A methionine, flanked in the sequence by a phenylalanine and a leucine, lay in a strand at the heart of the site studied here, with loops bearing aromatic and charged side chains nearby. The target was an OB-fold protein from Pseudomonadota, possibly one domain of a longer chain, and the binder was a nanobody. All structures and binding outcomes came from computation, and none was measured in the laboratory.

Target sequence: MSGDTLLPFAEGIFTGDGTITELVGSLCTACGAQHFPARTHCPDDMTETETVNLGGSGTLYSATVIRTKPPFGLPAPYAVGYVDLDAHPLRIFMLLDPAHTEDFRIGMPLDLRSGALGVGLGGEPCIRPYFTPALKD

Starting nanobody: QVQLAESGGGLVQPGGSLRLSCSASGGDFIIQDAGWYRQAPGKQRELVASILGLFGTRTNYADSVKGRFTISRDNVEKRVYLEMNNLKPEDTAVYYCNAVVLFLDYWGQGTQVTVSS

Here is the predicted structure of the unmutated complex.
Amino acid sequence: MSGDTLLPFAEGIFTGDGTITELVGSLCTACGAQHFPARTHCPDDMTETETVNLGGSGTLYSATVIRTKPPFGLPAPYAVGYVDLDAHPLRIFMLLDPAHTEDFRIGMPLDLRSGALGVGLGGEPCIRPYFTPALKD
Amino acid sequence: QVQLAESGGGLVQPGGSLRLSCSASGGDFIIQDAGWYRQAPGKQRELVASILGLFGTRTNYADSVKGRFTISRDNVEKRVYLEMNNLKPEDTAVYYCNAVVLFLDYWGQGTQVTVSS
Repeated sequence: MSGDTLLPFAEGIFTGDGTITELVGSLCTACGAQHFPARTHCPDDMTETETVNLGGSGTLYSATVIRTKPPFGLPAPYAVGYVDLDAHPLRIFMLLDPAHTEDFRIGMPLDLRSGALGVGLGGEPCIRPYFTPALKD
Repeated sequence: QVQLAESGGGLVQPGGSLRLSCSASGGDFIIQDAGWYRQAPGKQRELVASILGLFGTRTNYADSVKGRFTISRDNVEKRVYLEMNNLKPEDTAVYYCNAVVLFLDYWGQGTQVTVSS
């Protein structure tokens, strides 16, 4: 095993210090709209945006299972879906935990995690964020 | 592995029309956001049009093309289109397709659009 530390698959998508994973989005200072992934300018009025922490908690709105030809070395099948963030008025598109591909249900509470999953643009192993079923309660 | 390919460029007279197409290949995936950018010689690449979200409900256009250009997408075929009407010499540029797949930006190789009498 090379003891190399894996890097995030992309900059500006999520943060974490090894204990908590949270999404990074943007806030339009003119109209208050929020977006994920973060945008440098608001699509409505072209005002420069500020980064905002979107947390790591959501509720599943919809899920789709993709059964063949996954990109980025993701497993087949893999799941994606829309998630309503609990602390922000956003519905975002997101990767869902491949270990639970057949377990997702609409309305399910979800927690954001990150871990080694697939490859980056250069084909290197990387860390990806994904929503997984919340284990509490 | 994800690849974008543009088509539909060419030479057209002022006032003419072109339809650009962008095809995405390299796997079974969903395009999150898409856009068209252009770059004229000696200038920086600029946004022409964007279509945001899987359902394509939010579109944005550069002021110079509003009312003349229309972006659309076909999620089943993984294609993105730019309908360009009433073309002007200042629209001459290489046009690039952009797509976001699982939060990564992909770009096509570009297609030349030349508007000249």

Residues are numbered sequentially along each chain, without an antibody numbering scheme. A script chose the substitutions, all in the nanobody, and each mutant was compared with the parent sequence, meaning the best design up to that point.

The first mutant was Asp28Gly/Asp33Tyr/Leu54Phe/Leu102Arg. In CDR1, Asp28 had hydrogen-bonded to target Thr68 and Asp33 had formed a salt bridge with target Arg39. Leu54 in CDR2 had lain against target Tyr82 and Phe93, and Leu102 in CDR3 against target Phe72. Predicted binding was far weaker, and the nanobody could not be placed reliably. Losing two acidic contacts while bringing a charge to an aromatic surface may all have contributed.

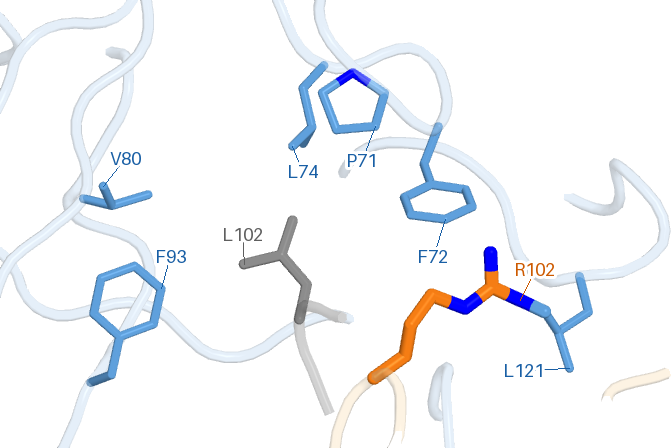
Leu102Arg near target Pro71, Phe72 and Leu74, with the old side chain gray, the new one orange and target residues blue. Each close-up shows one of several predicted models, with close polar atoms joined by dashes; the text goes by what most predictions agree on, which may be fewer bonds.

Asp28Glu/Phe103Leu/Leu104Pro altered the same CDR1 aspartate and two hydrophobic CDR3 residues. Phe103 had touched target Phe9, Ile13, Phe36, Pro37 and Met94, and Leu104 had touched target Phe9, Phe72 and Leu121. The mutant came out behind in the prediction. The nanobody shifted, Glu28 lacked the aspartate's hydrogen bonds, and both CDR3 residues covered less of the target, any of which could explain the decline.

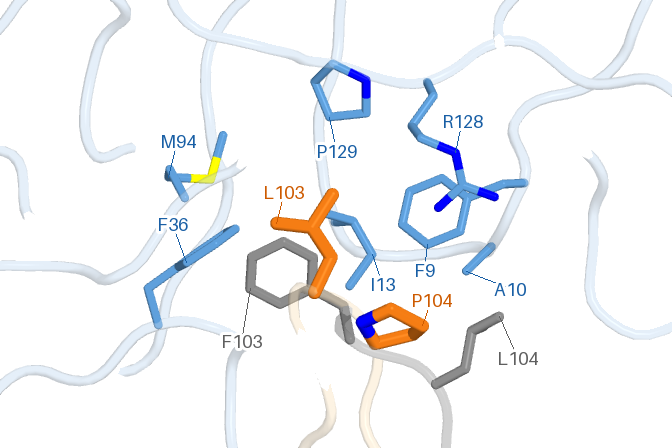
Phe103Leu/Leu104Pro with target Phe9, Ile13, Phe36 and Met94.

In Ile30Ala/Asp33Arg/Phe55Asn, the original Ile30 had rested on target Ile66 and Phe93, Asp33 had paired with target Arg39, and Phe55 had only grazed target Tyr82. This was expected to be a much weaker binder, and no dependable complex emerged. Repulsion between the new arginine and target Arg39 was a plausible cause, although the charge reversal was not tested alone.

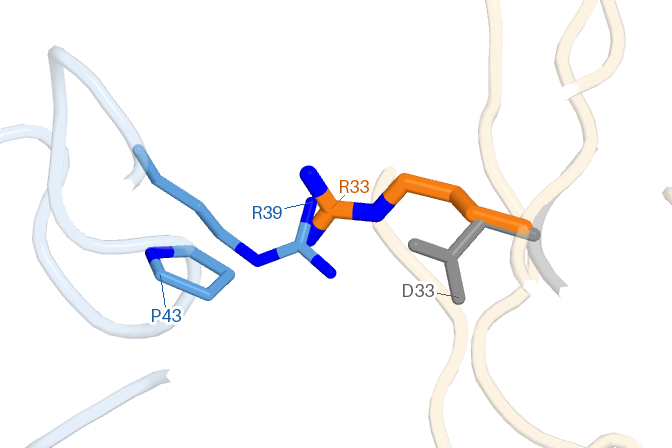
Asp33Arg, overlaid on the parent pose, with target Arg39 and Pro43.

Gln32Asn shortened a CDR1 side chain that lay against target Phe93. Predicted binding was essentially unchanged. Asn32 kept that contact and hydrogen-bonded to target Tyr82, but CDR3 both gained and lost contacts, perhaps leaving no net benefit. The substitution was not kept.

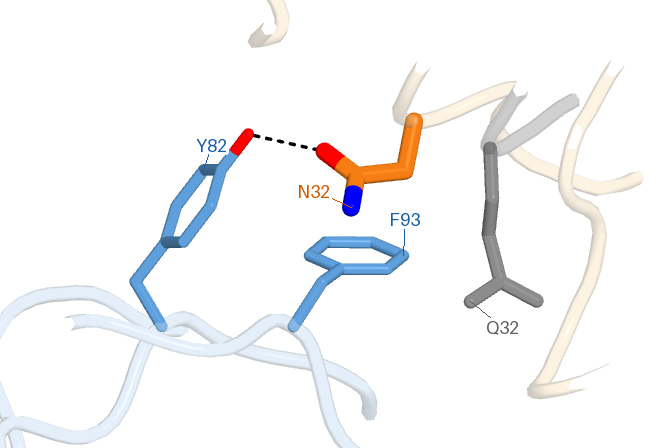
Gln32Asn beside target Tyr82 and Phe93.

Gln32Leu/Leu54Arg/Val101Leu changed that glutamine again, along with Leu54, whose backbone had hydrogen-bonded to target Tyr82, and Val101, which had touched target Phe72. The prediction put it level with the parent sequence, which was retained. Leu32 still met Phe93, while Arg54 and Leu101 contributed little contact. In a shifted pose, new interactions with target Pro43, Asp44 and Met46 apparently made up the difference.

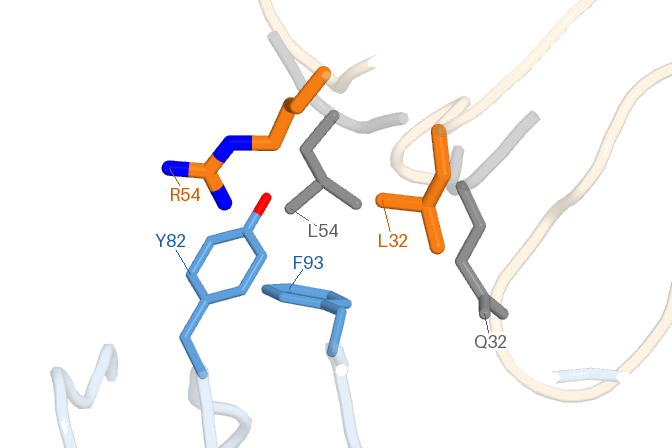
Leu54Arg and Gln32Leu with target Tyr82 and Phe93.

Phe29Tyr/Leu54Ser/Val101Ala/Leu104Phe involved all three CDRs. Phe29 had lain on target Pro71, Leu54 on Tyr82 and Phe93, Val101 on Phe72, and Leu104 on Phe9, Phe72 and Leu121. The combination was predicted to strengthen binding and became the parent sequence. Tyr29, Ser54 and Ala101 had no persistent target contacts, whereas Phe104 spread over target Phe9, Ala10, Ile13 and Leu121. The nanobody also moved, bringing its framework residues Tyr37 and Leu47 onto target His41. The gain may have come from this new seating as much as from any single side chain.

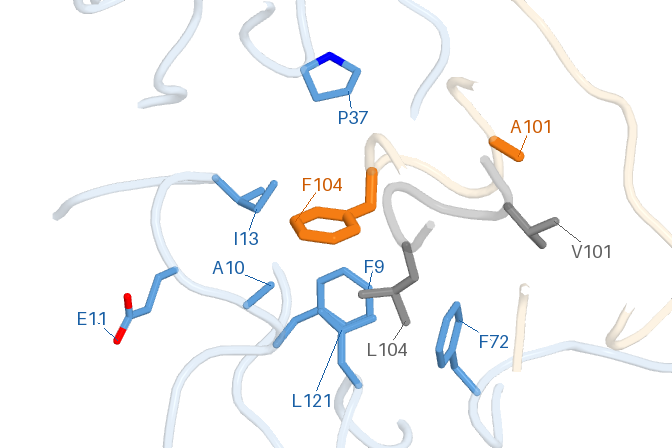
Leu104Phe and Val101Ala with target Phe9, Ala10, Ile13, Phe72 and Leu121.

Ser50Arg enlarged a CDR2 residue that had nestled against target Pro43 and hydrogen-bonded to its backbone. Predicted binding was weaker. Arg50 formed a salt bridge with target Asp44, but the pose shifted, breaking the bridge from Asp33 to target Arg39 and taking Tyr37 off target His41. The long side chain probably could not fit without disturbing its neighbours.

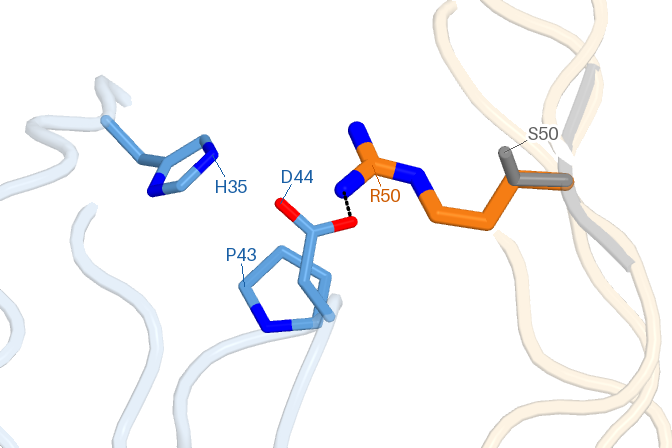
Ser50Arg with target His35, Pro43 and Asp44, the parent nanobody overlaid on the mutant pose.

Asp105Glu lengthened a CDR3 residue that had merely brushed target Pro37 and Ala38. It made no appreciable difference to the prediction and was set aside. Glu105 leaned against target Arg39 without forming a salt bridge, so its extra reach seemed to offer little.

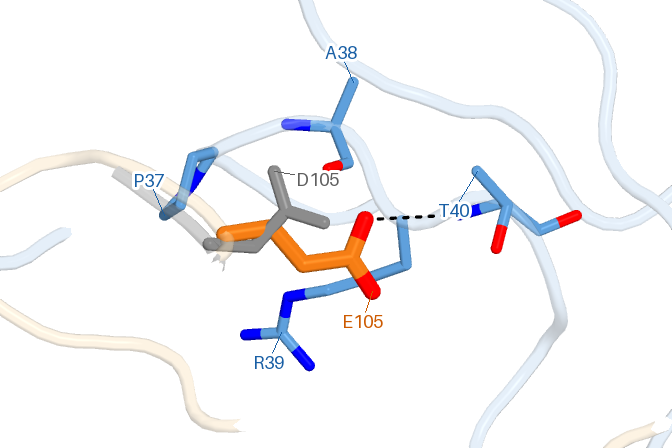
Asp105Glu beside target Pro37, Ala38, Arg39 and Thr40.

Next came Asp28Ile/Asp33Leu/Leu102Ala/Phe104His. In the parent sequence, the aspartates paired with target Lys69 and Arg39, respectively, Leu102 touched target Pro71, and Phe104 covered the patch around target Phe9. The mutant fell far behind in the prediction, with no trustworthy binding orientation. Removing both salt bridges while reducing the hydrophobic surface of CDR3 was probably too much to absorb.

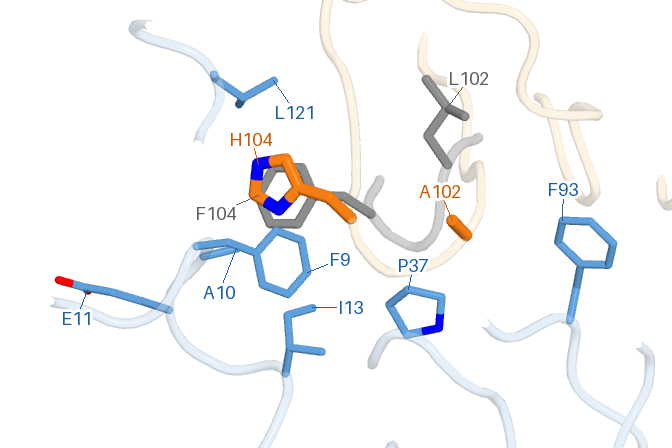
Phe104His and Leu102Ala with target Phe9, Ile13, Phe93 and Leu121.

Ser50Ala/Leu52Val/Phe103Trp/Tyr106Gln replaced two CDR2 residues lying on target Pro43, a phenylalanine now resting on target Val80, Phe93, Met94 and Leu95, and a tyrosine touching target Leu121. Predicted binding stayed about the same, and so the parent sequence stood. Ala50 and Val52 still met Pro43, Trp103 occupied much the same surface as before, and Gln106 scarcely reached Leu121. The serine's hydrogen bond thus appeared dispensable, at least in this combination.

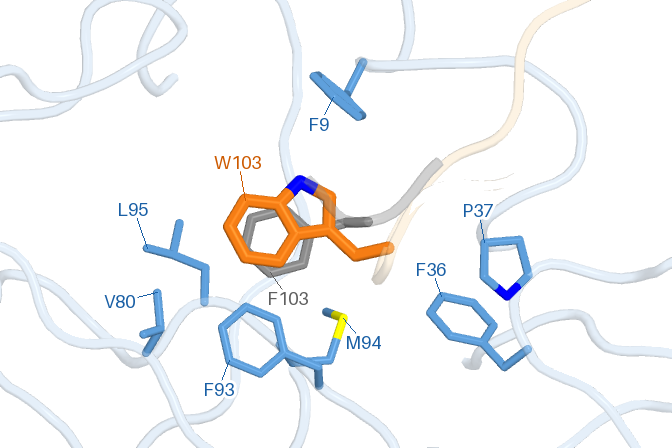
Phe103Trp with target Phe9, Val80, Phe93, Met94 and Leu95.

Phe103Glu put an acid in place of the ring that lay on target Val80, Phe93, Met94 and Leu95. The mutant was expected to be a stronger binder and was adopted as the parent sequence. Glu103 lay along target Phe36, Met94, Leu95 and Pro129, hydrogen-bonded to the Leu95 backbone and formed a salt bridge with target Arg128. Asp28 also regained contacts with target Thr68, Lys69 and Tyr78. This largely greasy pocket therefore held polar partners, which a carboxylate could presumably satisfy as a phenyl ring could not.

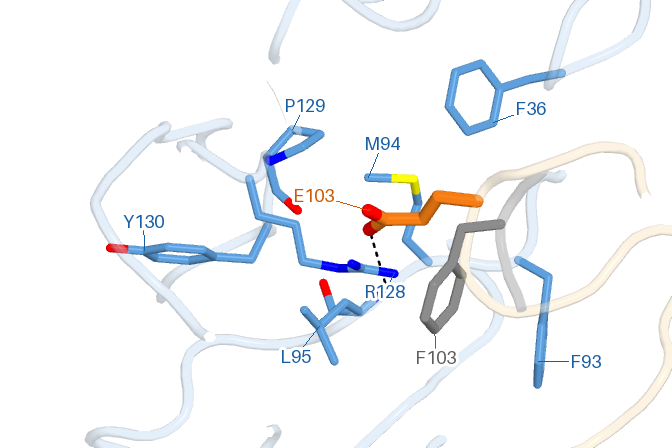
Phe103Glu with target Phe36, Met94, Leu95, Arg128 and Pro129.

Gly27Gln/Leu52His/Gly53Tyr replaced two glycines that were only just in contact with target Lys69 and Tyr82, respectively, and the leucine on target Pro43. These substitutions were predicted to weaken binding. None of the new side chains engaged the target firmly, and Asp28 lost contacts with target Thr68 and Lys69. The lost packing on Pro43 may have been responsible, or the glycines may have allowed loop conformations that larger residues disfavor.

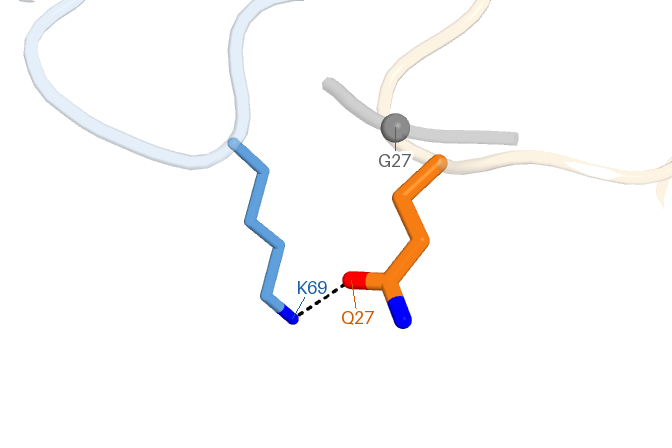
Gly27Gln near target Lys69.

Glu103Tyr exchanged the partner of target Arg128 and the Leu95 backbone for an aromatic residue. It came out behind in the prediction. Tyr103 packed broadly, reaching target Phe9 and Ile13 as well, but made neither the salt bridge nor the hydrogen bond, and the framework lost contact with target His41. Wider packing apparently could not replace those interactions.

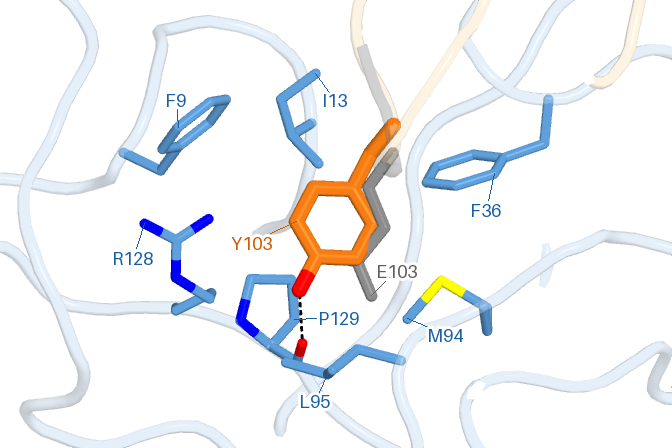
Glu103Tyr with target Phe9, Ile13, Phe36, Met94, Leu95 and Arg128.

Phe104Ala removed the ring that covered target Phe9, Ala10, Ile13 and Leu121. The prediction hardly moved, and the parent sequence was kept. Ala104 touched only Leu121, suggesting that the ring, for all its contacts, added little once Glu103 was present.

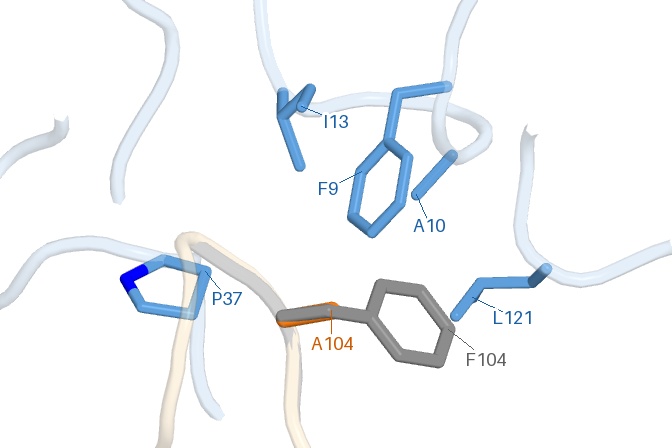
Phe104Ala with target Phe9, Ala10, Ile13 and Leu121.

In Leu52Tyr/Arg58Gln/Leu102Lys, the original Leu52 had lain on target Pro43, Arg58 in CDR2 had paired with target Asp44, and Leu102 had sat among target Pro71, Phe72 and Tyr78. Predicted binding was much weaker, and the model found no convincing placement. A lysine in hydrophobic surroundings near target Arg128 was a likely liability, but so were the lost salt bridge and the added bulk at position 52.

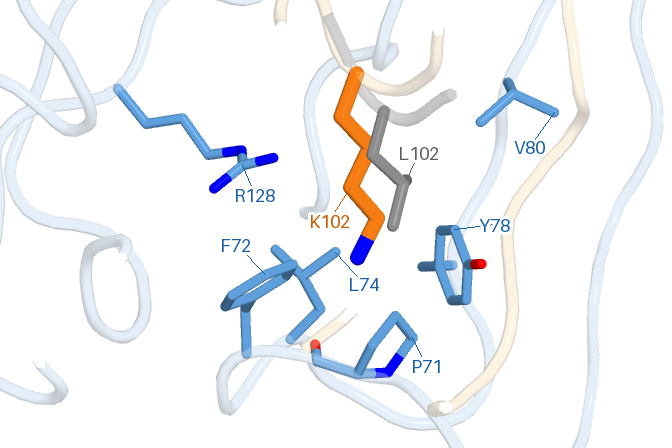
Leu102Lys, overlaid on the parent pose, with target Pro71, Phe72, Tyr78 and Arg128.

Ile30Leu/Phe104Ala/Asp105Asn combined removal of the ring near target Phe9 with changes to Ile30, which had touched target Thr64, Ile66 and Phe93, and Asp105, which had skimmed target Pro37, Ala38 and Arg39. This mutant came out ahead in the prediction and became the parent sequence. Leu30 made only glancing contact with target Tyr82, Ala104 touched target Phe9, and Asn105 hydrogen-bonded to the backbone of target Ala38. Unlike a carboxylate, an amide can donate a hydrogen bond, which might explain the gain. Phe104Ala had been neutral alone, but the other two substitutions were never separated.

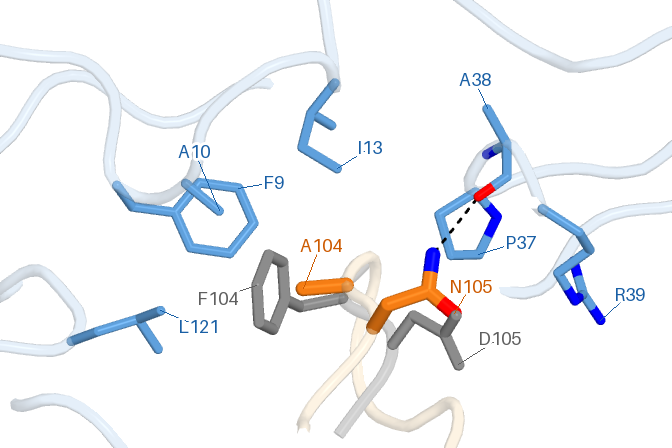
Phe104Ala/Asp105Asn with target Phe9, Pro37, Ala38 and Arg39.

Gln32Val/Val100Glu/Glu103Val changed the glutamine on target Phe93, a CDR3 valine on target Pro37 and Arg39, and the glutamate paired with target Arg128. The result was expected to be a far weaker binder. Val32 kept its contact and Glu100 gained a salt bridge to Arg39, but Val103 offered only packing on target Phe9, Phe36 and Met94. The loss of the polar bonds at position 103 probably mattered, though an acid at position 100 may have carried its own cost.

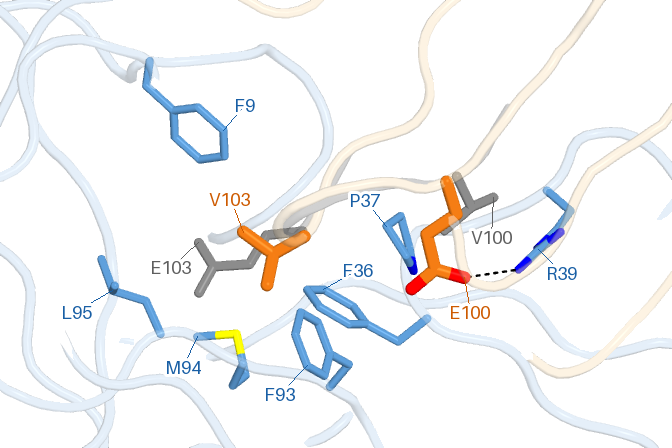
Glu103Val and Val100Glu with target Phe9, Phe36, Pro37, Arg39 and Met94.

Glu103Asn placed a shorter, neutral side chain where the glutamate had engaged target Arg128 and the Leu95 backbone. It was predicted to weaken binding. Asn103 touched target Phe36 and hydrogen-bonded to the backbone of target Phe93 instead. Polarity alone seemed insufficient without the glutamate's charge and reach.

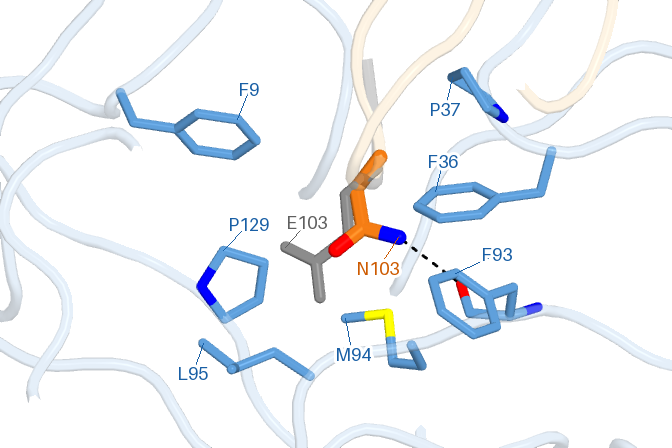
Glu103Asn with target Phe36, Phe93, Met94 and Leu95.

The best design overall was therefore the one produced by Ile30Leu/Phe104Ala/Asp105Asn. Relative to the start it carried Phe29Tyr/Ile30Leu/Leu54Ser/Val101Ala/Phe103Glu/Leu104Ala/Asp105Asn. Its predicted binding was far stronger, and its interface was modelled with confidence.

Final nanobody: QVQLAESGGGLVQPGGSLRLSCSASGGDYLIQDAGWYRQAPGKQRELVASILGSFGTRTNYADSVKGRFTISRDNVEKRVYLEMNNLKPEDTAVYYCNAVALEANYWGQGTQVTVSS

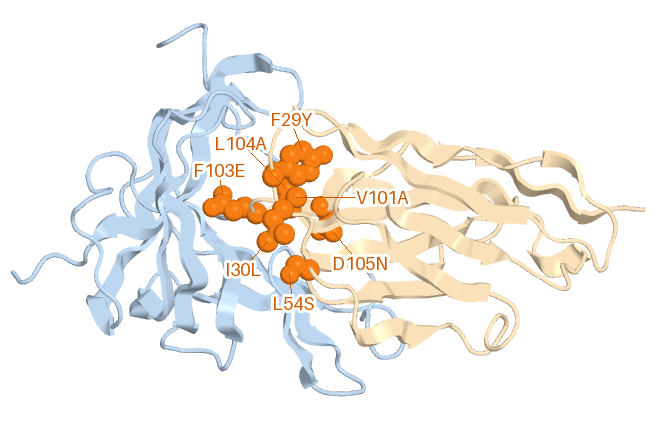
The final complex, with the target pale blue, the nanobody pale orange and side chains that differ from the start as orange spheres.

Against this target, the predictions most clearly favored glutamate at binder position 103, where it lay on target Phe36 and Met94 and reached both Arg128 and the Leu95 backbone. Phenylalanine, tyrosine and asparagine all did less well in direct comparisons. They also favored keeping Asp33 opposite target Arg39 and the hydrophobic Leu102 against target Phe72 and Val80. Every mutant that could not be placed had lost one or both of these, though always alongside other substitutions.

Around this core, the preferred design used Asp28 to hydrogen-bond to target Thr68, Arg58 to pair with target Asp44, and Asn105 to meet the backbone of target Ala38. Framework residues Tyr37 and Leu47 lay on target His41, and Tyr106 lay on target Phe72 and Leu121. A small residue at position 50 and a modest aliphatic one at 52 suited target Pro43, while alanine sufficed at 101 and 104. The predictions argued against bulk beside Pro43, against positive charge at 33 or 102, and against gaining a new salt bridge or broader packing at the expense of the established charge pairs.